The target was the (S)-ureidoglycine aminohydrolase cupin domain-containing protein from Lactuca.

Target sequence: MASLIISPPLISSSKRTKPEFKTSHSSTHGGGMIISMQRPLEEIYSIRVEKNVSKERLSELGVSKWSTWKTGKCNVPWDWHVDQLVYIEEGEVRVVPEGSERHMSFVAGDLVRYPKWFEADLWFNGYYQERYSFRAYGDD

Starting minibinder sequence: PLEEYIEEFEERLEEAETENEIRDARMQMMQKVNEELPGKLSDEEMKELKDAFSERLEERLAQ

Folding the sequences together gives this model.
């Protein structure tokens, strides 16, 4: 069953804003040098990303049978109650993990796996469309 | 108002038959809340709602 909400109304609210804690502008650190050890957020939060996914890979996954989700420009909080595979068909999502001031950016052609218990603010700068499938533990 | 969303979620869970339908129901409820109450819930209220949805989801999956 996929009682898909027909395209959500354009959510023009911007009340759900990012944490404004921009205190980590790295300029100087002890030791007299700026040492930036920025691990990719994907690594920190266990987000798996495959770029420019082949049609063969999509066919193996059965993406054409997955549910569809779409939205317009908006900013919404989200959490994942189960691992979720997402194939982005159109647009861009900017993902700001809970407690972070940095973001990840995923675009059309990307296959992304969000792990259970991940929480983030999602930012969409325009029309966005994805296919998604829930992956219970052990369903790689 | 949060109680109304929780009650609606419980109804959707009761109608769902498969595990995928059960999990879709939560995603659909979150989307509905975001569409109807954009920016109107505090972070605390949103977390409270998310936790309530997760609790009902887990109870339903255990049936």
């Amino acid at each position: 069953m996929a009682s898909l909400i027909i395209s959500p109304p354009l959510i023009s609210s911007s009340k759900r804003t990012k944490p404004e804690f921009k205190t980590s502008h790295s300029s100087t650190h002890g030791g007299g040098m700026i040492i930036s050890m920025q691990r990719p957020l994907e690594e920190i939060y266990s987000i798996r990303v495959e770029k420019n996914v082949s049609k063969e890979r999509l066919s193996e996954l059965g993406v054409s049978k997955w549910s569809t989700w779409k939205t317009g420009k908006c900013n919404v909080p989200w959490d994942w109650h189960v691992d979720q595979l997402v194939y982005i068909e159109e647009g861009e999502v900017r993902v700001v993990p809970e407690g972070s001031e940095r973001h990840m950016s995923f675009v059309a052609g990307d296959l992304v796996r969000y792990p259970k218990w991940f929480e983030a603010d999602l930012w969409f700068n325009g029309y966005y469309q994805e296919r998604y499938s829930f992956r219970a533990y052990g369903d790689d | 108002p949060l109680e109304e969303y929780i009650e609606e979620f419980e109804e959707r869970l009761e109608e769902a038959e498969t595990e995928n339908e059960i999990r879709d129901a939560r995603m659909q409820m979150m989307q509905k809340v975001n569409e109807e109450l954009p920016g109107k819930l505090s972070d605390e209220e949103m977390k409270e709602l998310k936790d309530a949805f997760s609790e009902r989801l887990e109870e339903r999956l255990a049936q």

All structures and binding effects here were predicted by computer, and none was measured in an experiment.

## Round 1: position 23

We began on the binder's second helix, with phenylalanine in place of Arg23. The arginine had rested against the target's His81, Val82 and Phe134.

The result was a large predicted gain, and this design became the reference, the best so far and the basis for the next replacement. Phe23 touched target Val82, Phe134 and Ala136, a nonpolar patch that probably suited a ring better than a charge. Nearby, binder Glu19 and Arg26 gained hydrogen bonds to target Tyr137 and His81, respectively.

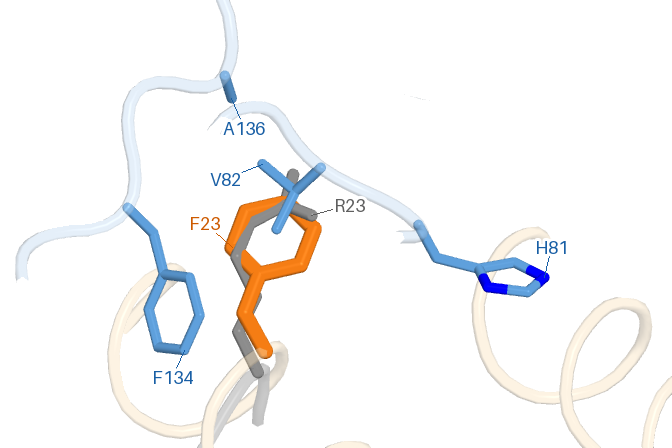
Phenylalanine (orange) in place of binder Arg23 (gray), with target His81, Val82, Phe134 and Ala136 in blue. In every panel, a dashed line is a polar contact in that particular model; a bond that most other predictions lack is treated as absent in the text.

## Round 2: position 38

Next came lysine in place of Pro38, a binder loop residue with no lasting contact with the target.

This brought a predicted loss, so proline stayed. The lysine only grazed target Cys74, the binder shifted, and its Glu19 lost the hydrogen bond to target Tyr137. Proline restricts the backbone, and it may have held the loop in a useful shape.

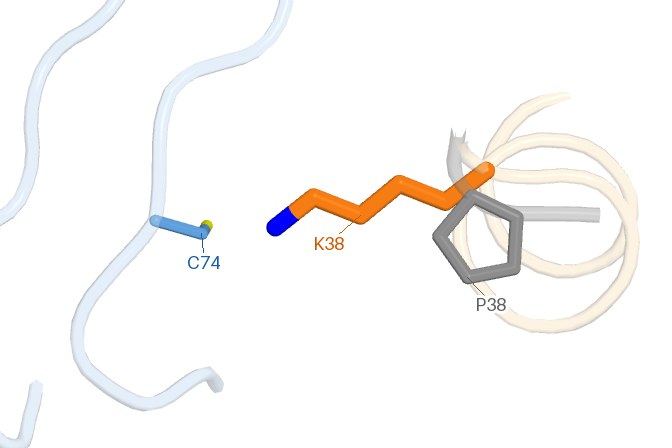
Lysine in place of binder Pro38 near target Cys74, with the earlier binder overlaid on the new pose.

## Round 3: positions 19 and 23

Two binder replacements arrived together: isoleucine in place of Glu19, and tryptophan in place of Phe23. The glutamate had hydrogen-bonded to target Tyr137, while the phenylalanine lay against target Val82, Phe134 and Ala136.

The predicted loss was large, and both were dropped. The binder could not be placed reliably, leaving no contacts to interpret. A missing hydrogen bond or an oversized ring could have been responsible, but we could not separate them.

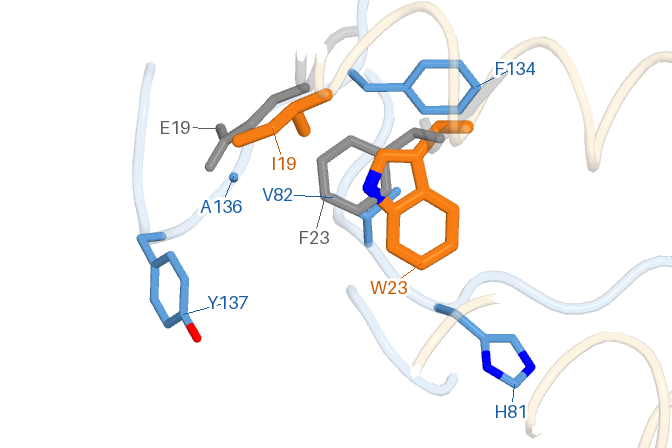
Isoleucine and tryptophan in place of binder Glu19 and Phe23, with target Val82, Phe134, Ala136 and Tyr137.

## Round 4: position 60

On the binder's third helix, phenylalanine went in place of Arg60, which had no regular partner on the target.

A large predicted gain made this the reference. Yet Phe60 had no partner either, so its own contacts explained nothing. The binder had moved: its Phe23 now reached target His81, its Arg26 lay against target Trp78, and its Met27 made a backbone hydrogen bond to target Trp69. In exchange, binder Asp24 left target Phe134, and binder Arg26 left target His81. The benefit may have come indirectly, through this new seating.

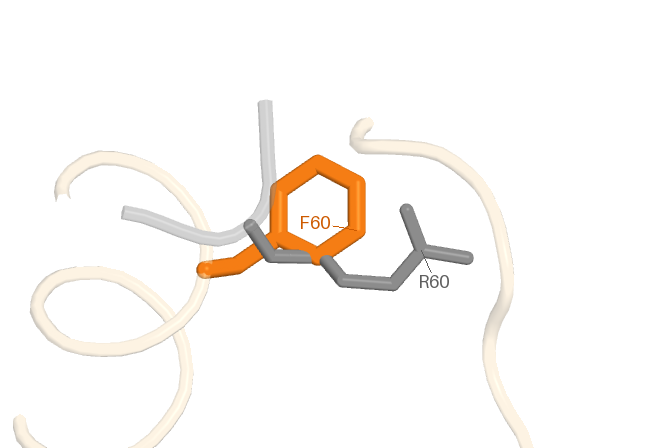
Phenylalanine in place of binder Arg60, with no target residue near enough to be drawn.

## Round 5: position 26

Then came asparagine in place of binder Arg26. The arginine had leaned on target Trp78 and held target Asp79 through a salt bridge and a hydrogen bond to its backbone.

We saw a large predicted loss, and arginine remained. Asn26 made no lasting contact, and the binder slid, its Glu19 and Asn20 meeting target Ala136 and Phe134. Binder Met27 lost its hydrogen bond to target Trp69, and binder Met30 came away from target Val76 and Trp78. Short, polar and poorly suited to helices, asparagine may have unsettled this whole stretch.

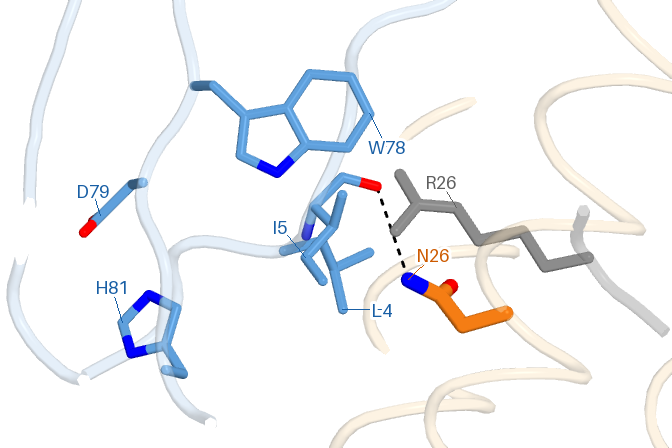
Asparagine in place of binder Arg26, with target Trp78, Asp79 and His81.

## Round 6: position 43

This round reversed a charge, with arginine in place of binder Asp43. The aspartate had paired with target Arg16 in the starting design, but had no stable partner in the reference.

The reversal gave a predicted gain and was carried forward. Arg43 formed a hydrogen bond to target Asn75 and a salt bridge with target Asp121, while binder Met46 settled against target Pro77. A long, positive side chain probably suited a spot within reach of that acidic residue.

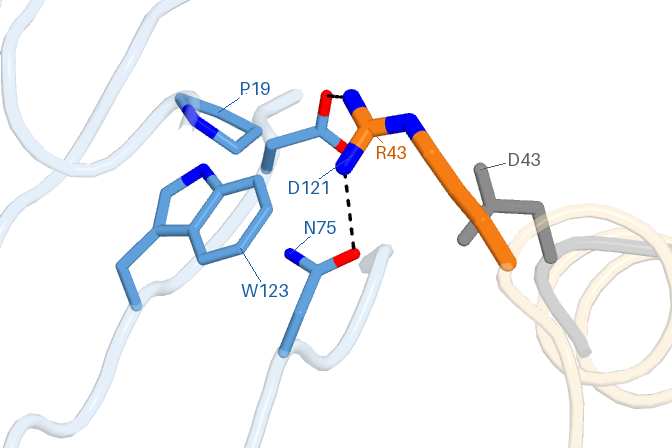
Arginine in place of binder Asp43 near target Asn75 and Asp121, with the earlier binder overlaid on the new pose.

## Round 7: position 57

Farther along the third helix, lysine went in place of binder Leu57, which had sat against His81 in a target loop.

A predicted loss followed, and leucine was retained. Lys57 still touched that histidine and even added a hydrogen bond to it. Perhaps the bond did not repay the cost of drawing a charged group partly out of water.

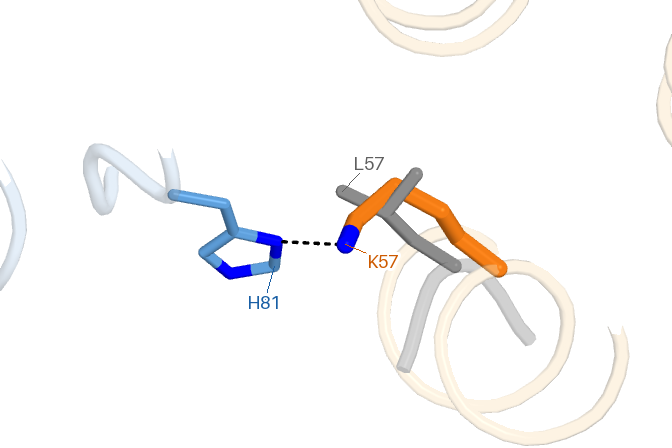
Lysine in place of binder Leu57, beside target His81.

## Round 8: position 26

Now we had leucine in place of binder Arg26, the residue that lay on target Trp78 and bonded to target Asp79.

The prediction was essentially unchanged, and the reference stood. Leu26 merely brushed target His81, while binder Ser54 gained a hydrogen bond to that histidine. So the arginine's salt bridge appeared dispensable. Leucine and arginine both favor helices and offer more hydrocarbon than asparagine, which might explain why both did better here.

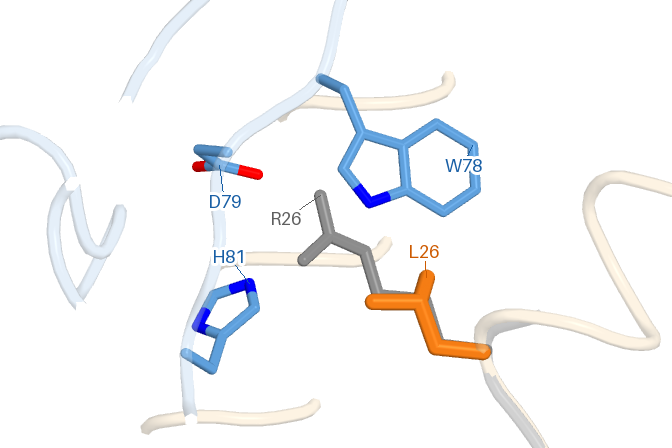
Leucine in place of binder Arg26, with target Trp78, Asp79 and His81.

## Round 9: positions 43 and 50

The binder received glutamate in place of Arg43 and arginine in place of Lys50. The old arginine had bonded to target Asn75 and Asp121; the lysine had lain along target Pro77 and Trp78 and paired with target Asp79.

Together they produced a predicted loss, and neither was kept. Glu43 held no target residue, while Arg50 preserved the salt bridge but left the proline and tryptophan. Putting a negative charge near target Asp121 was a plausible cause, though this round alone could not assign the blame.

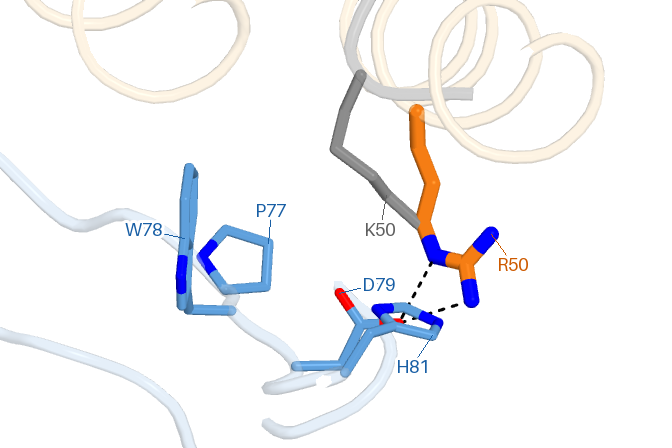
Arginine in place of binder Lys50, with target Pro77, Trp78 and Asp79.

## Round 10: positions 43 and 57

Another binder pair followed: glycine in place of Arg43, the partner of target Asn75 and Asp121, and tyrosine in place of Leu57, the neighbor of target His81.

The outcome was a predicted loss, leaving the reference as it was. Gly43 reached neither partner, and Tyr57 stayed against the histidine. Binder Ser54 gained a hydrogen bond to that histidine, but binder Lys50 lost its salt bridge with target Asp79. Lost charge pairs, glycine's flexibility and tyrosine's bulk could each have contributed.

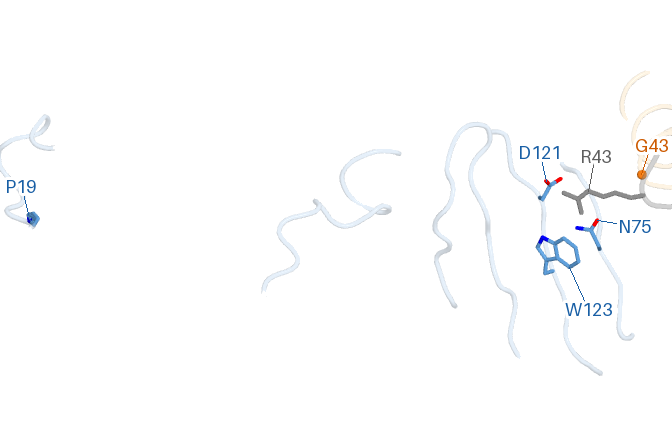
Glycine in place of binder Arg43, with target Asn75 and Asp121.

## Round 11: positions 54 and 57

Here the binder took leucine in place of Ser54 and asparagine in place of Leu57. The serine had hydrogen-bonded to target Asp79, and the original leucine had touched target His81.

This pair was set aside after a predicted loss. Leu54 took over the histidine contact as Asn57 disengaged. Target Asp79 ended up near the binder's similarly charged Asp51 and lost its backbone hydrogen bond with binder Arg26; binder Met30 also left target Val76. Poorer surroundings for the target's aspartate may have mattered, but neither replacement was tested alone.

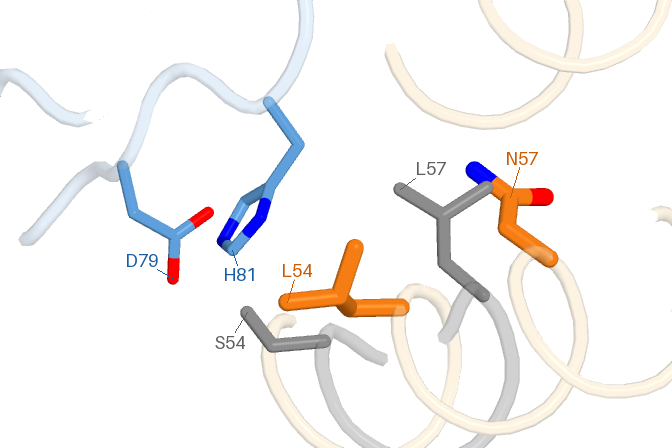
Leucine and asparagine in place of binder Ser54 and Leu57, with target Asp79 and His81.

## Round 12: position 23

Back on the second helix, aspartate went in place of binder Phe23, whose ring had touched target His81, Val82 and Phe134.

That meant a predicted loss, and phenylalanine stayed. Asp23 still reached the target's valine and phenylalanine, but not its histidine. Both a positive and a negative residue had now fared worse than phenylalanine here, suggesting that this patch preferred a nonpolar partner.

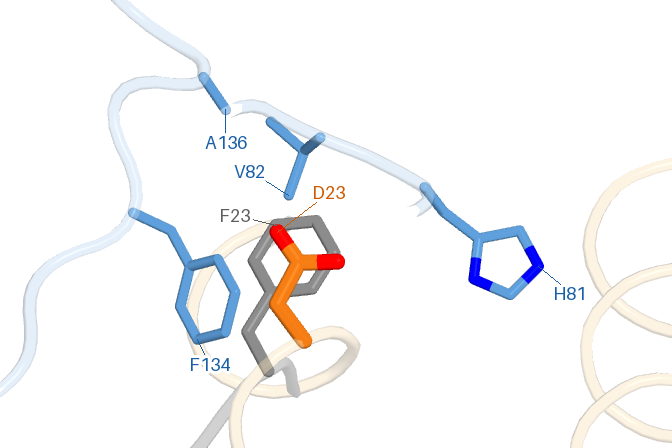
Aspartate in place of binder Phe23, with target His81, Val82, Phe134 and Ala136.

## Round 13: positions 34 and 44

This round combined leucine in place of binder Asn34 with lysine in place of binder Glu44. The asparagine had hydrogen-bonded to target Thr71, whereas the glutamate had no consistent contact.

With a predicted gain, the pair entered the reference. Leu34 nestled against target Trp69, Cys74 and Val76, and Lys44 remained unengaged. Covering those nonpolar strand residues seemed the likelier explanation, although the charge reversal could also have helped, and the credit could not be divided.

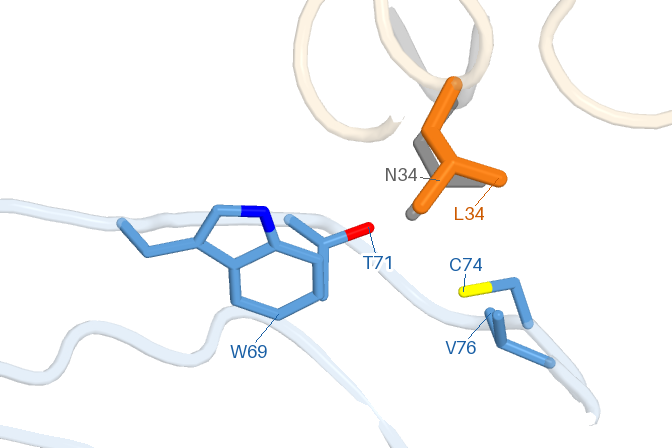
Leucine in place of binder Asn34, with target Trp69, Thr71, Cys74 and Val76.

## Round 14: position 20

Next was tyrosine in place of binder Asn20, which had only skimmed target Phe134.

Neither a predicted gain nor a loss emerged, so asparagine remained. Tyr20 did lie against target Ser133 and Phe134, but the extra contact may have been too peripheral to matter.

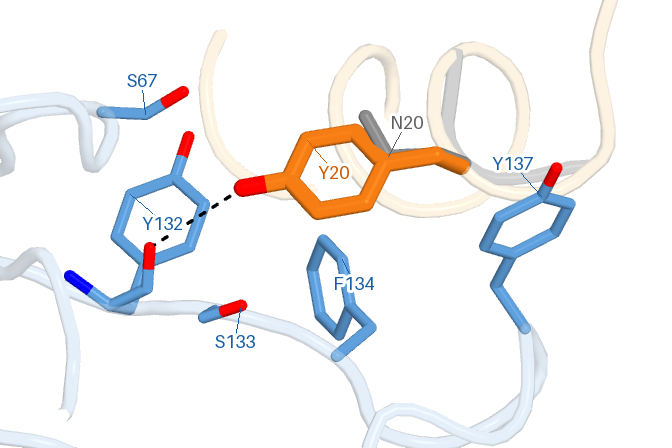
Tyrosine in place of binder Asn20, with target Tyr132, Ser133 and Phe134.

## Round 15: position 54

Threonine then went in place of binder Ser54, a hydrogen-bond partner of target Asp79.

Predicted binding stayed about level, and serine was kept. Thr54 made the same bond, though binder Lys50 no longer pressed against that aspartate. The two side chains share a hydroxyl group, which probably did the same job in each.

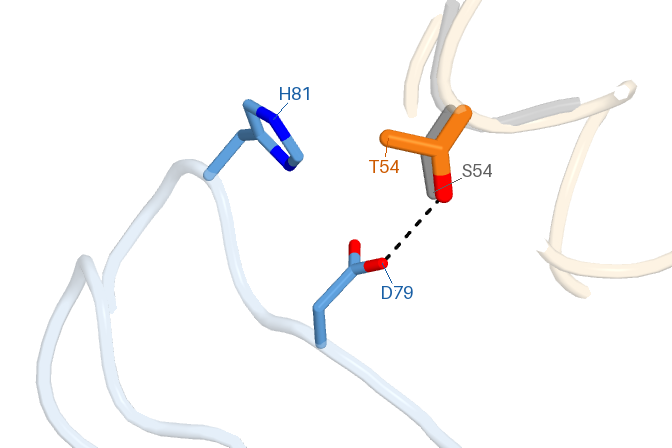
Threonine in place of binder Ser54, with target Asp79 and His81.

## Round 16: position 50

Arginine in place of binder Lys50 now appeared alone. The lysine had stretched across target Pro77, Trp78 and Asp79, forming a salt bridge with the last.

There was no appreciable predicted change, and the reference held. Arg50 kept those contacts and added a hydrogen bond to the backbone of target Trp78. Either long, positive residue seemed adequate. That pointed toward binder Glu43 as the trouble in round 9, although the reference had changed in between.

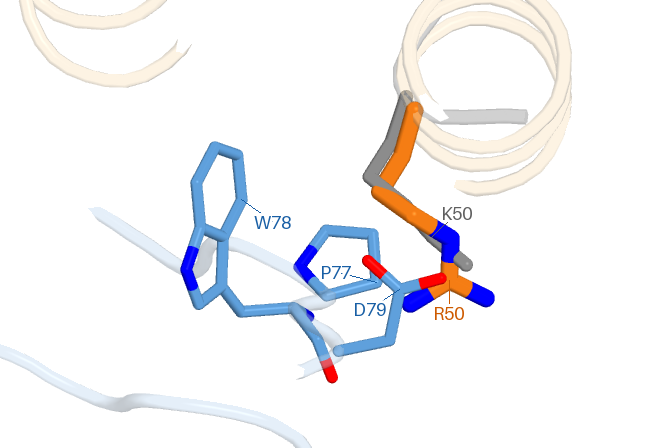
Arginine in place of binder Lys50, alongside target Pro77, Trp78 and Asp79.

## Round 17: position 31

We then had methionine in place of binder Gln31. The glutamine had rested on target Trp69 and hydrogen-bonded to the backbone of target Lys70.

The two designs came out roughly even in the prediction, so glutamine stayed. Met31 touched both target residues without the hydrogen bond. Added nonpolar contact may have balanced the lost polar one.

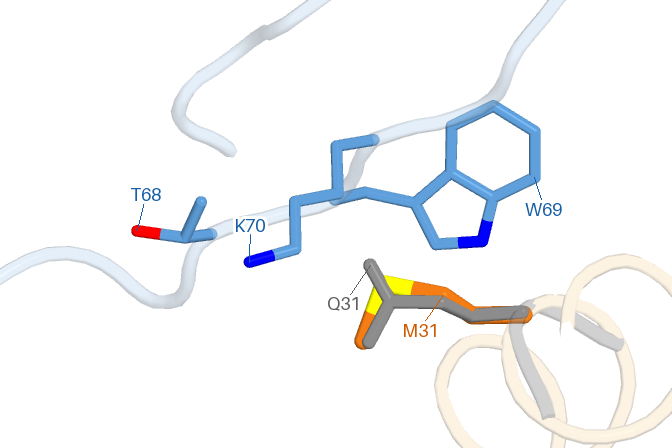
Methionine in place of binder Gln31, with target Thr68, Trp69 and Lys70.

## Round 18: position 57

Phenylalanine went in place of binder Leu57, which had lain against target His81.

It registered a predicted loss and was discarded. Phe57 still met the histidine, but binder Phe23 no longer did, and binder Lys50 eased away from target Asp79. The rigid ring may have crowded this region. Together with the lysine result, that suggested leucine offered a suitable combination of size and nonpolar character.

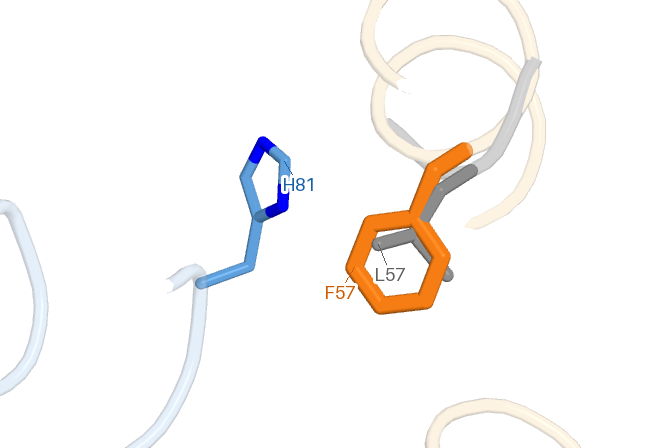
Phenylalanine in place of binder Leu57, beside target His81.

## Round 19: position 58

This round brought arginine in place of binder Glu58, which had hydrogen-bonded to target His81 and touched both it and target Trp117.

The prediction hardly moved, and glutamate was retained. Arg58 kept only a contact with the histidine, without the hydrogen bond, and binder Lys50 again sat less closely on target Asp79. Apparently neither the glutamate's charge nor its extra contacts were decisive.

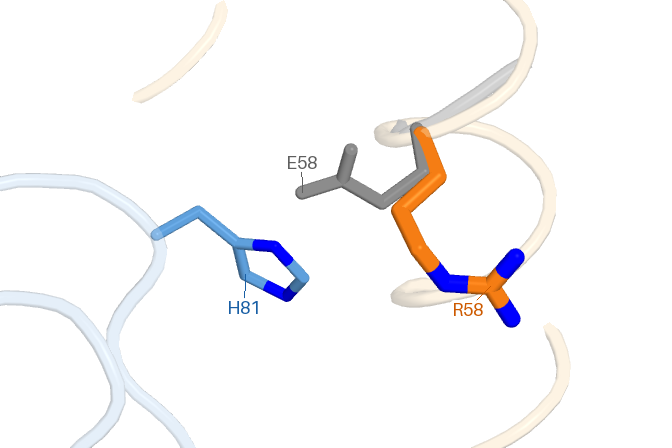
Arginine in place of binder Glu58 near target His81, with the earlier binder overlaid on the new pose.

The best design overall was therefore the reference from round 13, a large predicted gain over the start, with a confidently modelled interface. It carried the new binder residues Phe23, Leu34, Arg43, Lys44 and Phe60.

Final minibinder sequence: PLEEYIEEFEERLEEAETENEIFDARMQMMQKVLEELPGKLSRKEMKELKDAFSERLEEFLAQ

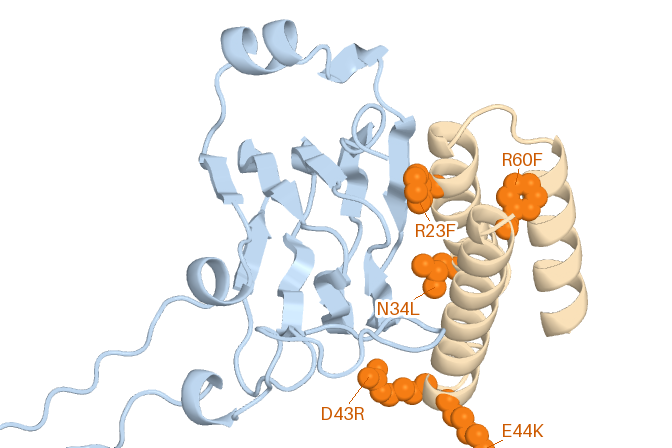
The whole final complex, with the target pale blue, the binder pale orange, and side chains changed from the start as orange spheres.

So what did this target want from a binder? On the second helix, the predictions favored a nonpolar face: Phe23 against target His81, Val82 and Phe134, and Met27, Met30 and Leu34 across the target's Trp69, Val76 and Trp78. The methionines were never varied, and the leucine arrived only together with Lys44. Around this face, binder Asp24 and Gln28 bonded to target Tyr132, and binder Glu35 paired with target Lys70, though these too went untested. Binder position 26 accepted arginine or leucine, and position 31 glutamine or methionine.

On the binder's third helix, the predictions favored arginine at 43 for target Asn75 and Asp121, and leucine at 57 for target His81. Target Asp79 was served by a long, positive residue at 50 and a small hydroxyl-bearing one at 54. Phenylalanine at 60 was strongly favored, for reasons its own contacts did not reveal.

The predictions argued against a charge at binder position 23, asparagine at 26, lysine for the loop proline at 38, an acidic residue at 43, and lysine or an aromatic ring at 57. An added hydrogen bond or contact was never, in itself, a guarantee of a predicted gain.